The target is a pentapeptide repeat-containing protein from Companilactobacillus sp., or possibly one domain of it: MNNKIKLPIIDDEDLQTSSFSELPNADDKFVERIKISDEKLSQKIFEHFIIEKSRLVKCSVTDCKISKLELTDVIVENCDFSNTEIYSPTCYNVQFVNCKFLGTSFDDSYFKNVEFKNCNLNLANMNNSRFEIASFDSSNLSDVNFMENKLKSVYWSQANITEIDFSGTNLSKQNFSEAEFDYINAAPNTLSGAIFNEQQAAVLARELLHIKITY

The starting design is a 63-residue minibinder: MTLKKIERLERRINRKMDEVEFFIDDGDEGSPQFAKALRKLIEVIEEFIEKAREYREEQRRRR

The two are predicted to dock like this:
Amino acid sequence: MNNKIKLPIIDDEDLQTSSFSELPNADDKFVERIKISDEKLSQKIFEHFIIEKSRLVKCSVTDCKISKLELTDVIVENCDFSNTEIYSPTCYNVQFVNCKFLGTSFDDSYFKNVEFKNCNLNLANMNNSRFEIASFDSSNLSDVNFMENKLKSVYWSQANITEIDFSGTNLSKQNFSEAEFDYINAAPNTLSGAIFNEQQAAVLARELLHIKITY
Amino acid sequence: MTLKKIERLERRINRKMDEVEFFIDDGDEGSPQFAKALRKLIEVIEEFIEKAREYREEQRRRR
């Protein structure tokens, strides 16, 4: 149910135009009600910035190292984070729309009410993370490392999870019936109580359990 | 000015509490990850106490 992911609450009329170069000048590394657009940033290191009620549009943040980022009520759209390491972020009421996360790392994250919509996360790392309320609507998670995660309410509708690595992630109560995959890496004991359609169940029986099917 | 900082810290405390509650709901209070979440919460609480003291001191000087 995509309606369970609520949009961040941002008043666009209150946004002040800003830039990545202004962030180091922020008192206590805190900014709010800003908009950064059409900027490119590469090979930078950011630590412990707090961003609230803000928008990032058409930006490139590639080959960067970002640690302890805190986002609350933030919309990030049409941005490229390829090969950026985002370590230990906390995201609360955040939407990523049409973003590229190719080879991006989100290890040791906490996500509550976070949506990745129409995003490309191919080859990303999202390990050792906690997902309280999250959605990967219409996103490409193929070949993602998704290991050692803790999941509550995660929505996989129209997500491509082909070759996702769920090692160490308990998938009970997760509903994959509207996701797409040719194969997933998961230990069978972590699938108890997960929801699949009949075609997916046959794929798992063949590919994970090596069950041979008679015609 | 300082009052706004105190209000921001209060909101951050509430969010760090949500992360701690995630581990409690999961029954994972013995993990290193739970200890890390608690440490993050304590750090924000300590900052809140410090800024609250600064605010009270500033108000006394204005009066």
């Amino acid at each position: 149910m995509n309606n369970k992911i609520k949009l961040p609450i941002i008043d666009d009329e209150d946004l002040q135009t800003s830039s990545f170069s202004e962030l180091p000048n922020a008192d206590d590394k805190f900014v709010e009600r800003i908009k950064i657009s059409d900027e490119k940033l590469s090979q930078k290191i950011f630590e412990h910035f707090i961003i609230e009620k803000s928008r990032l549009v058409k930006c490139s943040v590639t080959d960067c190292k970002i640690s302890k980022l805190e986002l609350t009520d933030v919309i990030v759209e049409n941005c490229d984070f390829s090969n950026t390491e985002i370590y230990s972020p906390t995201c609360y009421n955040v939407q990523f729309v049409n973003c590229k996360f190719l080879g991006t790392s989100f290890d040791d994250s906490y996500f509550k009410n976070v949506e990745f919509k129409n995003c490309n996360l191919n080859l990303a790392n999202m390990n050792n993370s906690r997902f309280e309320i999250a959605s990967f609507d219409s996103s490409n998670l193929s070949d993602v490392n998704f290991m050692e995660n803790k999941l509550k309410s995660v929505y996989w509708s129209q997500a491509n999870i082909t070759e996702i690595d769920f090692s160490g992630t308990n998938l009970s109560k997760q509903n994959f019936s509207e996701a797409e995959f040719d194969y997933i890496n998961a230990a069978p004991n972590t699938l108890s109580g997960a929801i699949f359609n009949e075609q997916q169940a046959a794929v798992l029986a063949r590919e994970l359990l090596h069950i041979k099917i008679t015609y | 000015m300082t009052l706004k900082k105190i209000e921001r810290l209060e909101r951050r405390i509430n969010r760090k509490m949500d992360e701690v509650e995630f581990f409690i709901d999961d029954g994972d209070e013995g993990s290193p990850q739970f200890a890390k979440a608690l440490r993050k919460l304590i750090e924000v609480i300590e900052e809140f106490i410090e800024k609250a003291r600064e605010y009270r001191e500033e108000q006394r000087r204005r009066r």

The site is a face of strands and loops, with acidic Glu52 and Glu70 toward one end, Tyr92 and Tyr110 in the middle, and basic Lys112, Arg130, Lys150 and Lys152 toward the other. The binder's first helix lies across it, offering positive side chains to the acidic end, and carboxylates and two phenylalanines to the basic end. Its second helix adds a little contact. All structures and binding outcomes here are computational estimates, and none has been measured.

Each variant is built on the working design, the best one so far. Changes always refer to binder residues.

With Phe22Trp, predicted binding is reduced. The original ring, on the first helix, lies against the target's Tyr110, Arg130, Glu132, Lys150 and Lys152. Tryptophan keeps all five and adds Phe131, but binder Asp25 loses its salt bridge to target Lys152. The larger ring may fit less comfortably despite touching more.

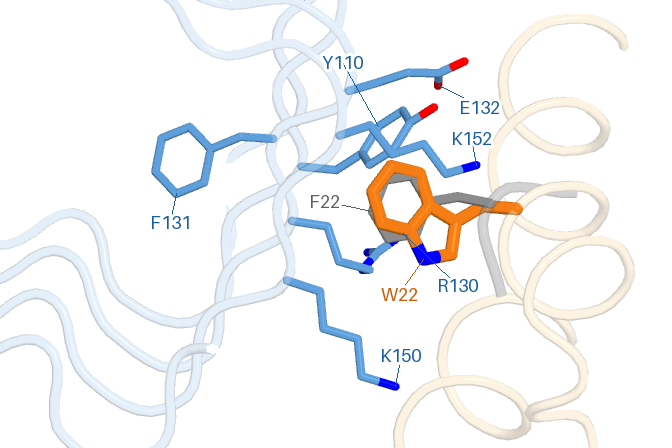
Phe22Trp among target Tyr110, Arg130, Phe131, Glu132, Lys150 and Lys152, with the old side chain gray, the new one orange and target residues blue. These views use one predicted model apiece and draw its polar contacts as dashes; the text counts only contacts that most of the models share.

Met1Ser/Lys16Phe/Glu19Val/Glu47Gln also reduces predicted binding. Phe16 rests against the target's Glu70 and Thr90, where lysine formed a salt bridge with Glu70. Val19 still touches target Tyr110 but cannot pair with Arg130. Ser1 and Gln47 make no lasting contact. Leaving two charged target groups beside nonpolar side chains is a plausible cost, though no single change can be blamed.

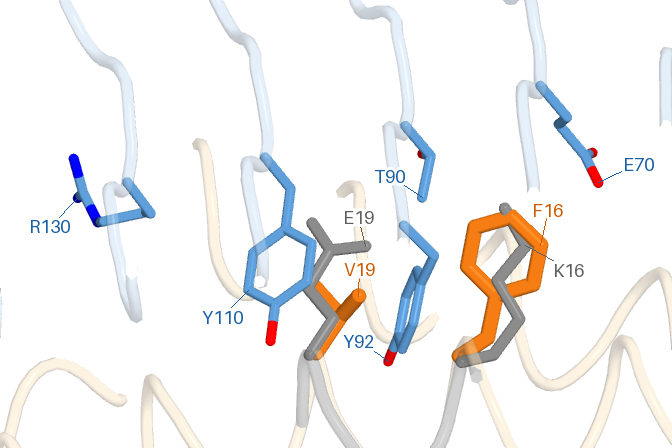
Glu19Val and Lys16Phe, with target Glu70, Thr90, Tyr92, Tyr110 and Arg130.

Glu29Thr improves predicted binding and becomes the working design. Neither side chain at this loop position holds a contact with the target, although the neighboring binder Asp28 now settles against target Lys150. The effect may be indirect, through the shape of the loop.

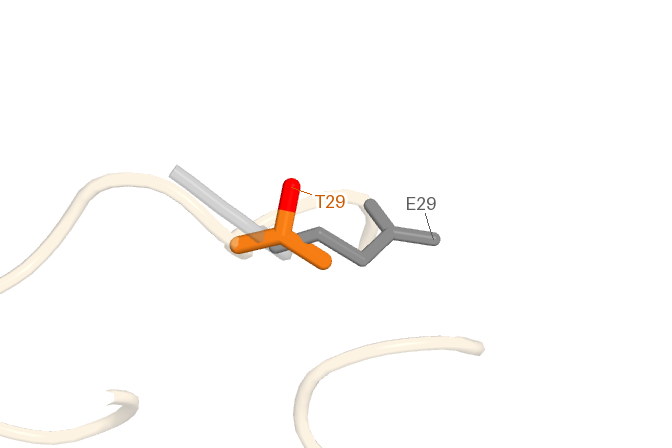
Glu29Thr, with no target residue near enough to be drawn.

Predicted binding falls with Arg11Ala/Ile13Val/Glu19His/Ala35Gly. Alanine gives up Arg11's salt bridge to target Glu52, and His19 keeps the contact with target Tyr110 but not the bridge to Arg130. Positions 13 and 35 do not engage the target, though glycine can destabilize a helix. Any of these could contribute.

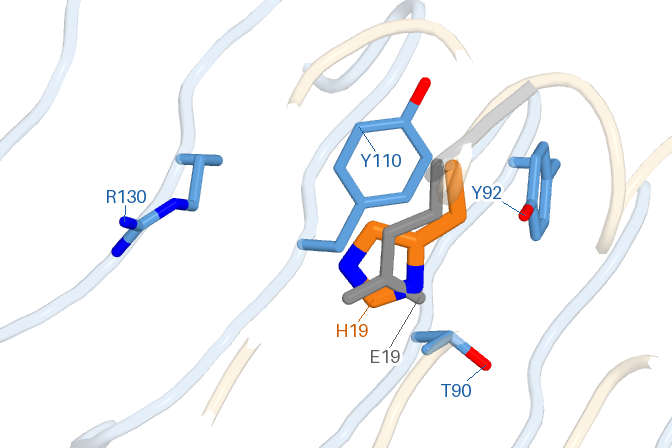
Glu19His from this group of changes, with target Thr90, Tyr92, Tyr110 and Arg130.

Glu19His on its own reduces predicted binding too. Histidine again lies on the target's Tyr110 without bonding to Arg130, and binder Asp28 switches from target Lys150 to Arg130. This suggests that position 19 needs a polar link to the arginine as well as contact with the tyrosine.

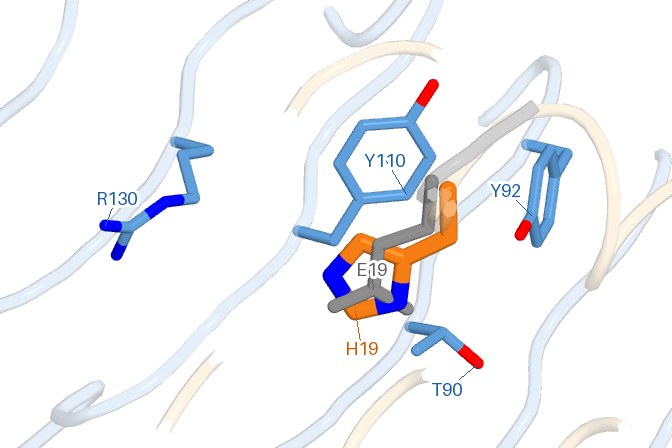
Glu19His alone, beside target Thr90, Tyr92, Tyr110 and Arg130.

Asp26Met leaves predicted binding about the same, so the working design keeps its aspartate. Asp26, at the end of the first helix, forms a salt bridge with target Lys150, whereas methionine only grazes Leu151. That ion pair appears dispensable, perhaps because water competes well for charges at the edge of an interface.

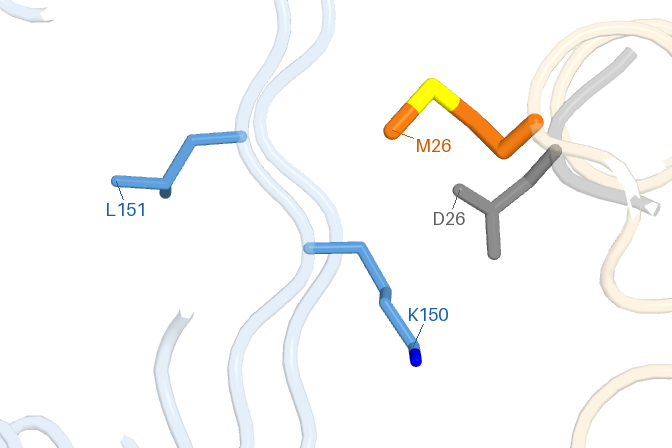
Asp26Met near target Lys150 and Leu151.

For Lys5Met/Arg12Lys/Phe23Trp/Gln33Ile, predicted binding is sharply reduced, and the binder cannot be placed reliably. Previously, Lys5 paired with the target's Asp28, Arg12 lay on Ile50 while pairing with Glu70, Phe23 touched Arg130, and Gln33 brushed Asp108. Methionine removes a charge, lysine shortens the reach of another and tryptophan adds bulk, but without a dependable structure the cause stays open.

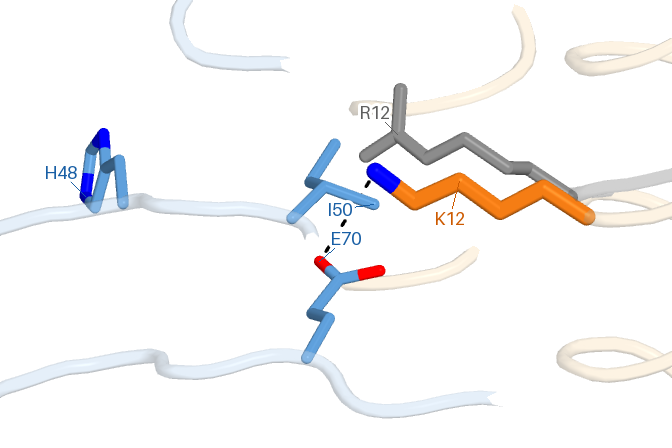
Arg12Lys, with target His48, Ile50 and Glu70.

Predicted binding is essentially unchanged by Phe23Leu, which is not kept. Leucine preserves the contact with target Arg130 and also reaches Lys150, while binder Asp25 loses its bridge to target Lys152. A medium-sized hydrophobic side chain seems to serve as well as a ring here.

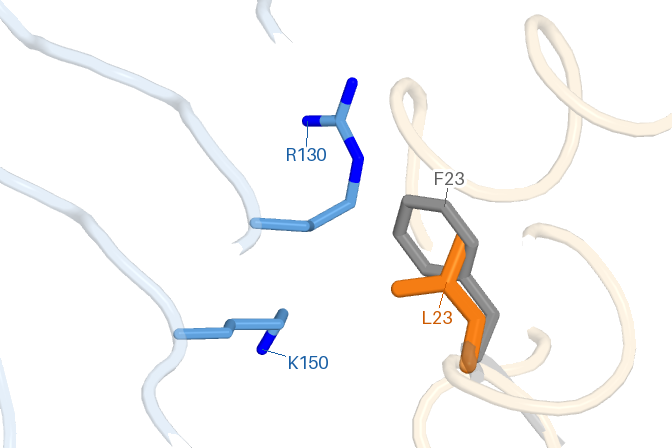
Phe23Leu beside target Arg130 and Lys150.

Arg8Tyr/Lys16Glu/Phe22Ile/Asp26Glu brings a large drop in predicted binding, with no trustworthy arrangement of the complex. Arg8 had contacted the target's Asp28 and Phe30, and Asp26 its Lys150. Glu16 puts a negative charge where lysine paired with target Glu70, and Ile22 removes the ring from a broad contact patch. Repulsion and poorer packing are both reasonable suspects.

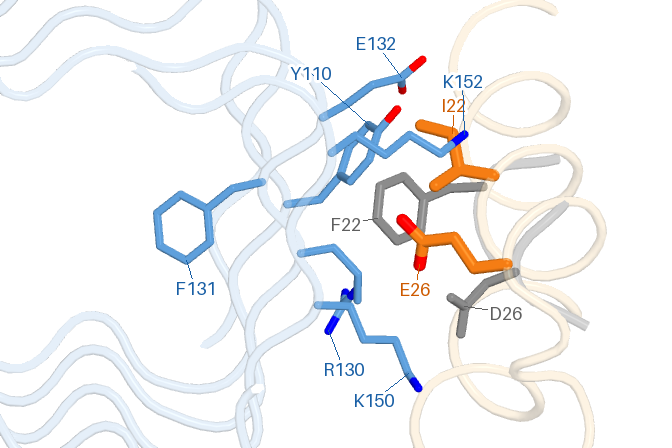
Phe22Ile and Asp26Glu laid onto the earlier design's pose, with target Tyr110, Arg130, Phe131, Glu132, Lys150 and Lys152.

With Arg8Asp/Arg11Ala/Glu19Leu/Asp25Glu, predicted binding is again greatly reduced and the binder's position is uncertain. The original residues formed salt bridges with the target's Asp28, Glu52, Arg130 and Lys152, respectively. The first change reverses a charge, the next two remove charges, and Glu25 only lengthens an acidic side chain. Together they probably spoil the electrostatic match along the helix.

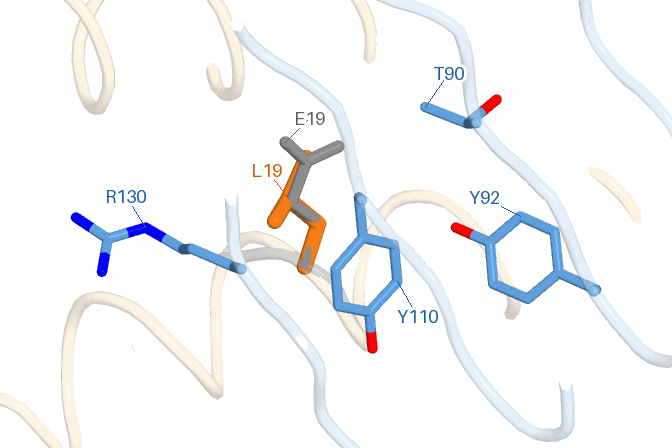
Glu19Leu, with target Thr90, Tyr92, Tyr110 and Arg130.

Lys16His/Glu19His/Asp26Met/Lys40Met improves predicted binding, and all four changes enter the working design. His16 replaces the salt bridge to target Glu70 with a hydrogen bond. His19 lies on target Tyr110 and this time hydrogen-bonds to Arg130, supplying the link it lacked before. Met26 rests on target Lys150 without the former ion pair. On the second helix, Met40 just reaches target Thr90 and removes a positive charge that sat near Arg130.

Relieving that repulsion may help the arginine settle against His19, but no variant tests this alone. A change that is unfavorable by itself can still belong to a favorable combination.

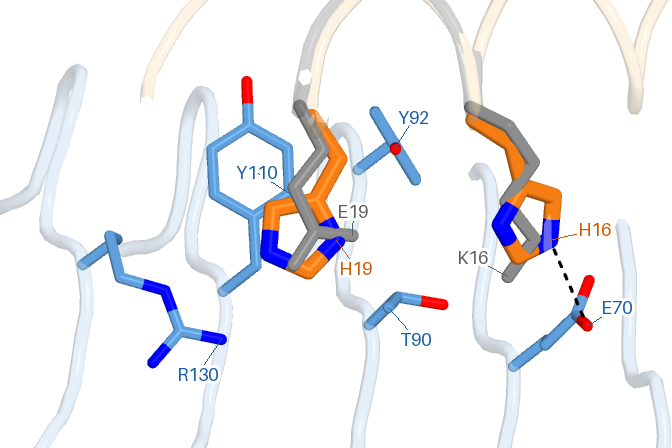
Glu19His and Lys16His, with target Glu70, Thr90, Tyr92, Tyr110 and Arg130.

Arg8Leu/His19Asp/Phe22Glu/Glu47His lowers predicted binding, and the binder shifts on the target. Leu8 still touches target Phe30, and His47 skims target Asp28, which Glu47 had approached with a like charge. Asp19 hydrogen-bonds to the target's Tyr92 and Tyr110 instead of Arg130. Glu22 pairs with the target's Arg130 and Lys152, but leaves Tyr110 and crowds the negative Glu132. Binder Asp18 and Lys36 lose their salt bridges as well. The new polar contacts apparently do not make up for what is lost.

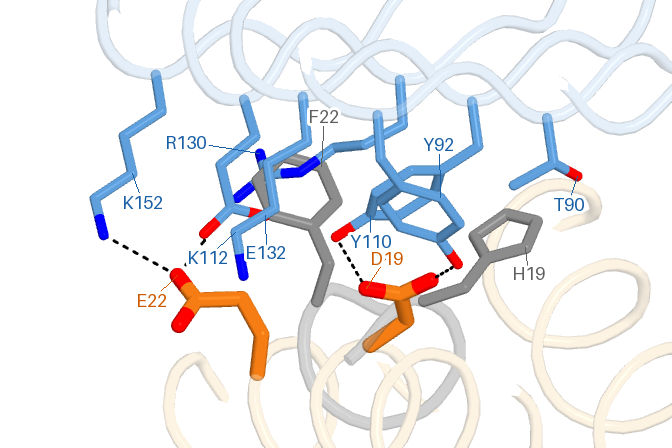
Phe22Glu and His19Asp, with target Tyr92, Tyr110, Lys112, Arg130, Glu132 and Lys152.

Predicted binding drops steeply with Asp18Gly/Phe23Trp/Glu43Ala/Glu47Asp. Gly18 loses the salt bridge to target Lys112, hardly touches Tyr110 and may loosen the main binding helix. Trp23 still meets target Arg130, while Ala43 and Asp47 hold no contact. Glycine is the obvious suspect, but Trp23 has now appeared in two strongly disfavored variants and cannot be cleared.

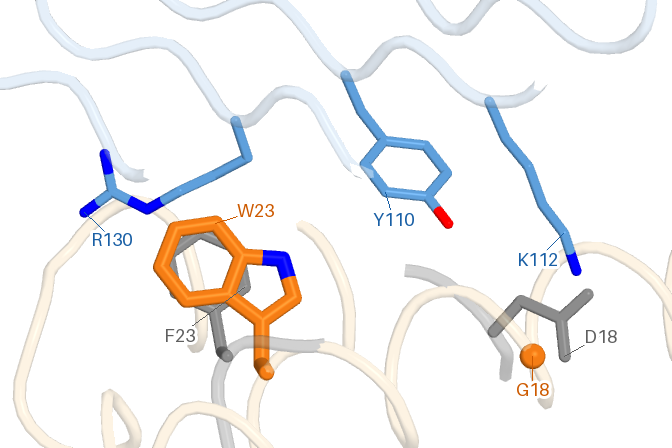
Asp18Gly and Phe23Trp, with target Tyr110, Lys112 and Arg130.

Arg15Leu makes little difference to predicted binding and is not carried forward. Arginine pairs with the target's Glu52, and both hydrogen-bonds to and lies against Thr72 and Tyr92. Leucine retains only the packing, which suggests that covering these two residues is much of this position's job.

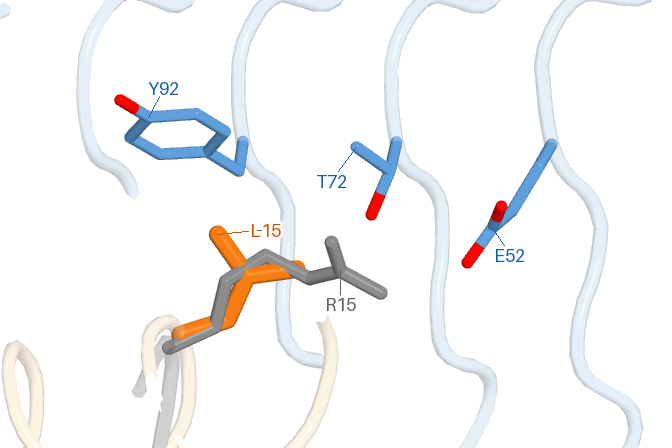
Arg15Leu, with target Glu52, Thr72 and Tyr92.

With Ile6Val/Asp25Glu/Arg53Glu/Gln59Glu, predicted binding is improved, and the four changes are kept. Asp25 had no lasting contact in the working design. The longer glutamate lies along target Lys152 and forms a salt bridge with it, despite approaching Glu132. Binder His19 and Phe22 also gain packing against the target's Arg130 and Phe131, respectively. The other three changes make no contact, but two make the binder more negative, so Glu25 cannot take sole credit.

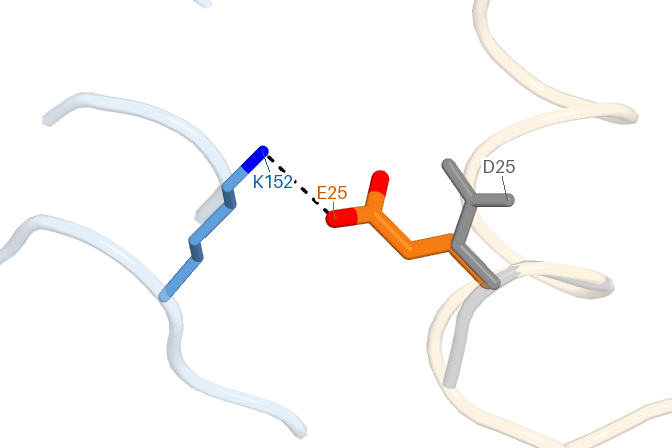
Asp25Glu beside target Lys152.

This variant is the best overall, with a confidently modelled interface and predicted binding far better than at the start. It carries Ile6Val/Lys16His/Glu19His/Asp25Glu/Asp26Met/Glu29Thr/Lys40Met/Arg53Glu/Gln59Glu.

Its sequence is: MTLKKVERLERRINRHMDHVEFFIEMGDTGSPQFAKALRMLIEVIEEFIEKAEEYREEERRRR

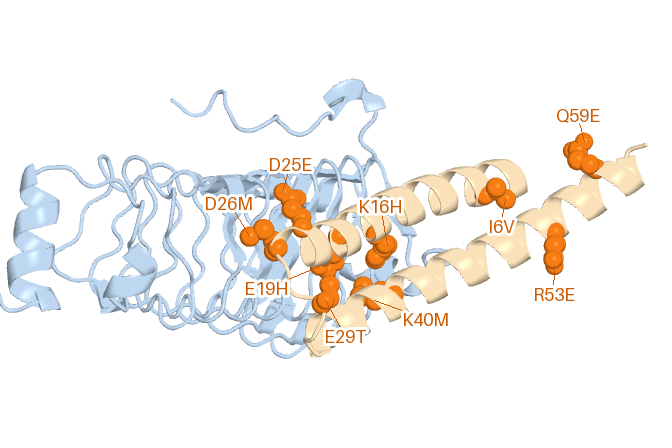
The whole final complex, with the target pale blue, the binder pale orange and side chains that differ from the start as orange spheres.

The predictions favor a helix that matches the target's charges and covers its central tyrosines. At the acidic end, that means positive residues at binder positions 5, 11 and 12, and a hydrogen-bond donor at 16 for target Glu70. At the basic end, it means Asp18 facing target Lys112 and Glu25 facing Lys152. These preferences rest on grouped changes.

Single changes give firmer guidance. Binder position 22 favors phenylalanine over tryptophan, and position 19 appears to need a side chain that both lies on target Tyr110 and bonds to Arg130. Glutamate does this, as does histidine alongside His16, Met26 and Met40. Threonine is favored over glutamate at loop position 29, while leucine is tolerated at 15 and 23, and methionine at 26.

The models argue for avoiding combinations that strip or reverse several paired charges, replace the ring at 22, or put glycine in the binding helix. Tryptophan at 23 and a positive charge near target Arg130 also deserve caution.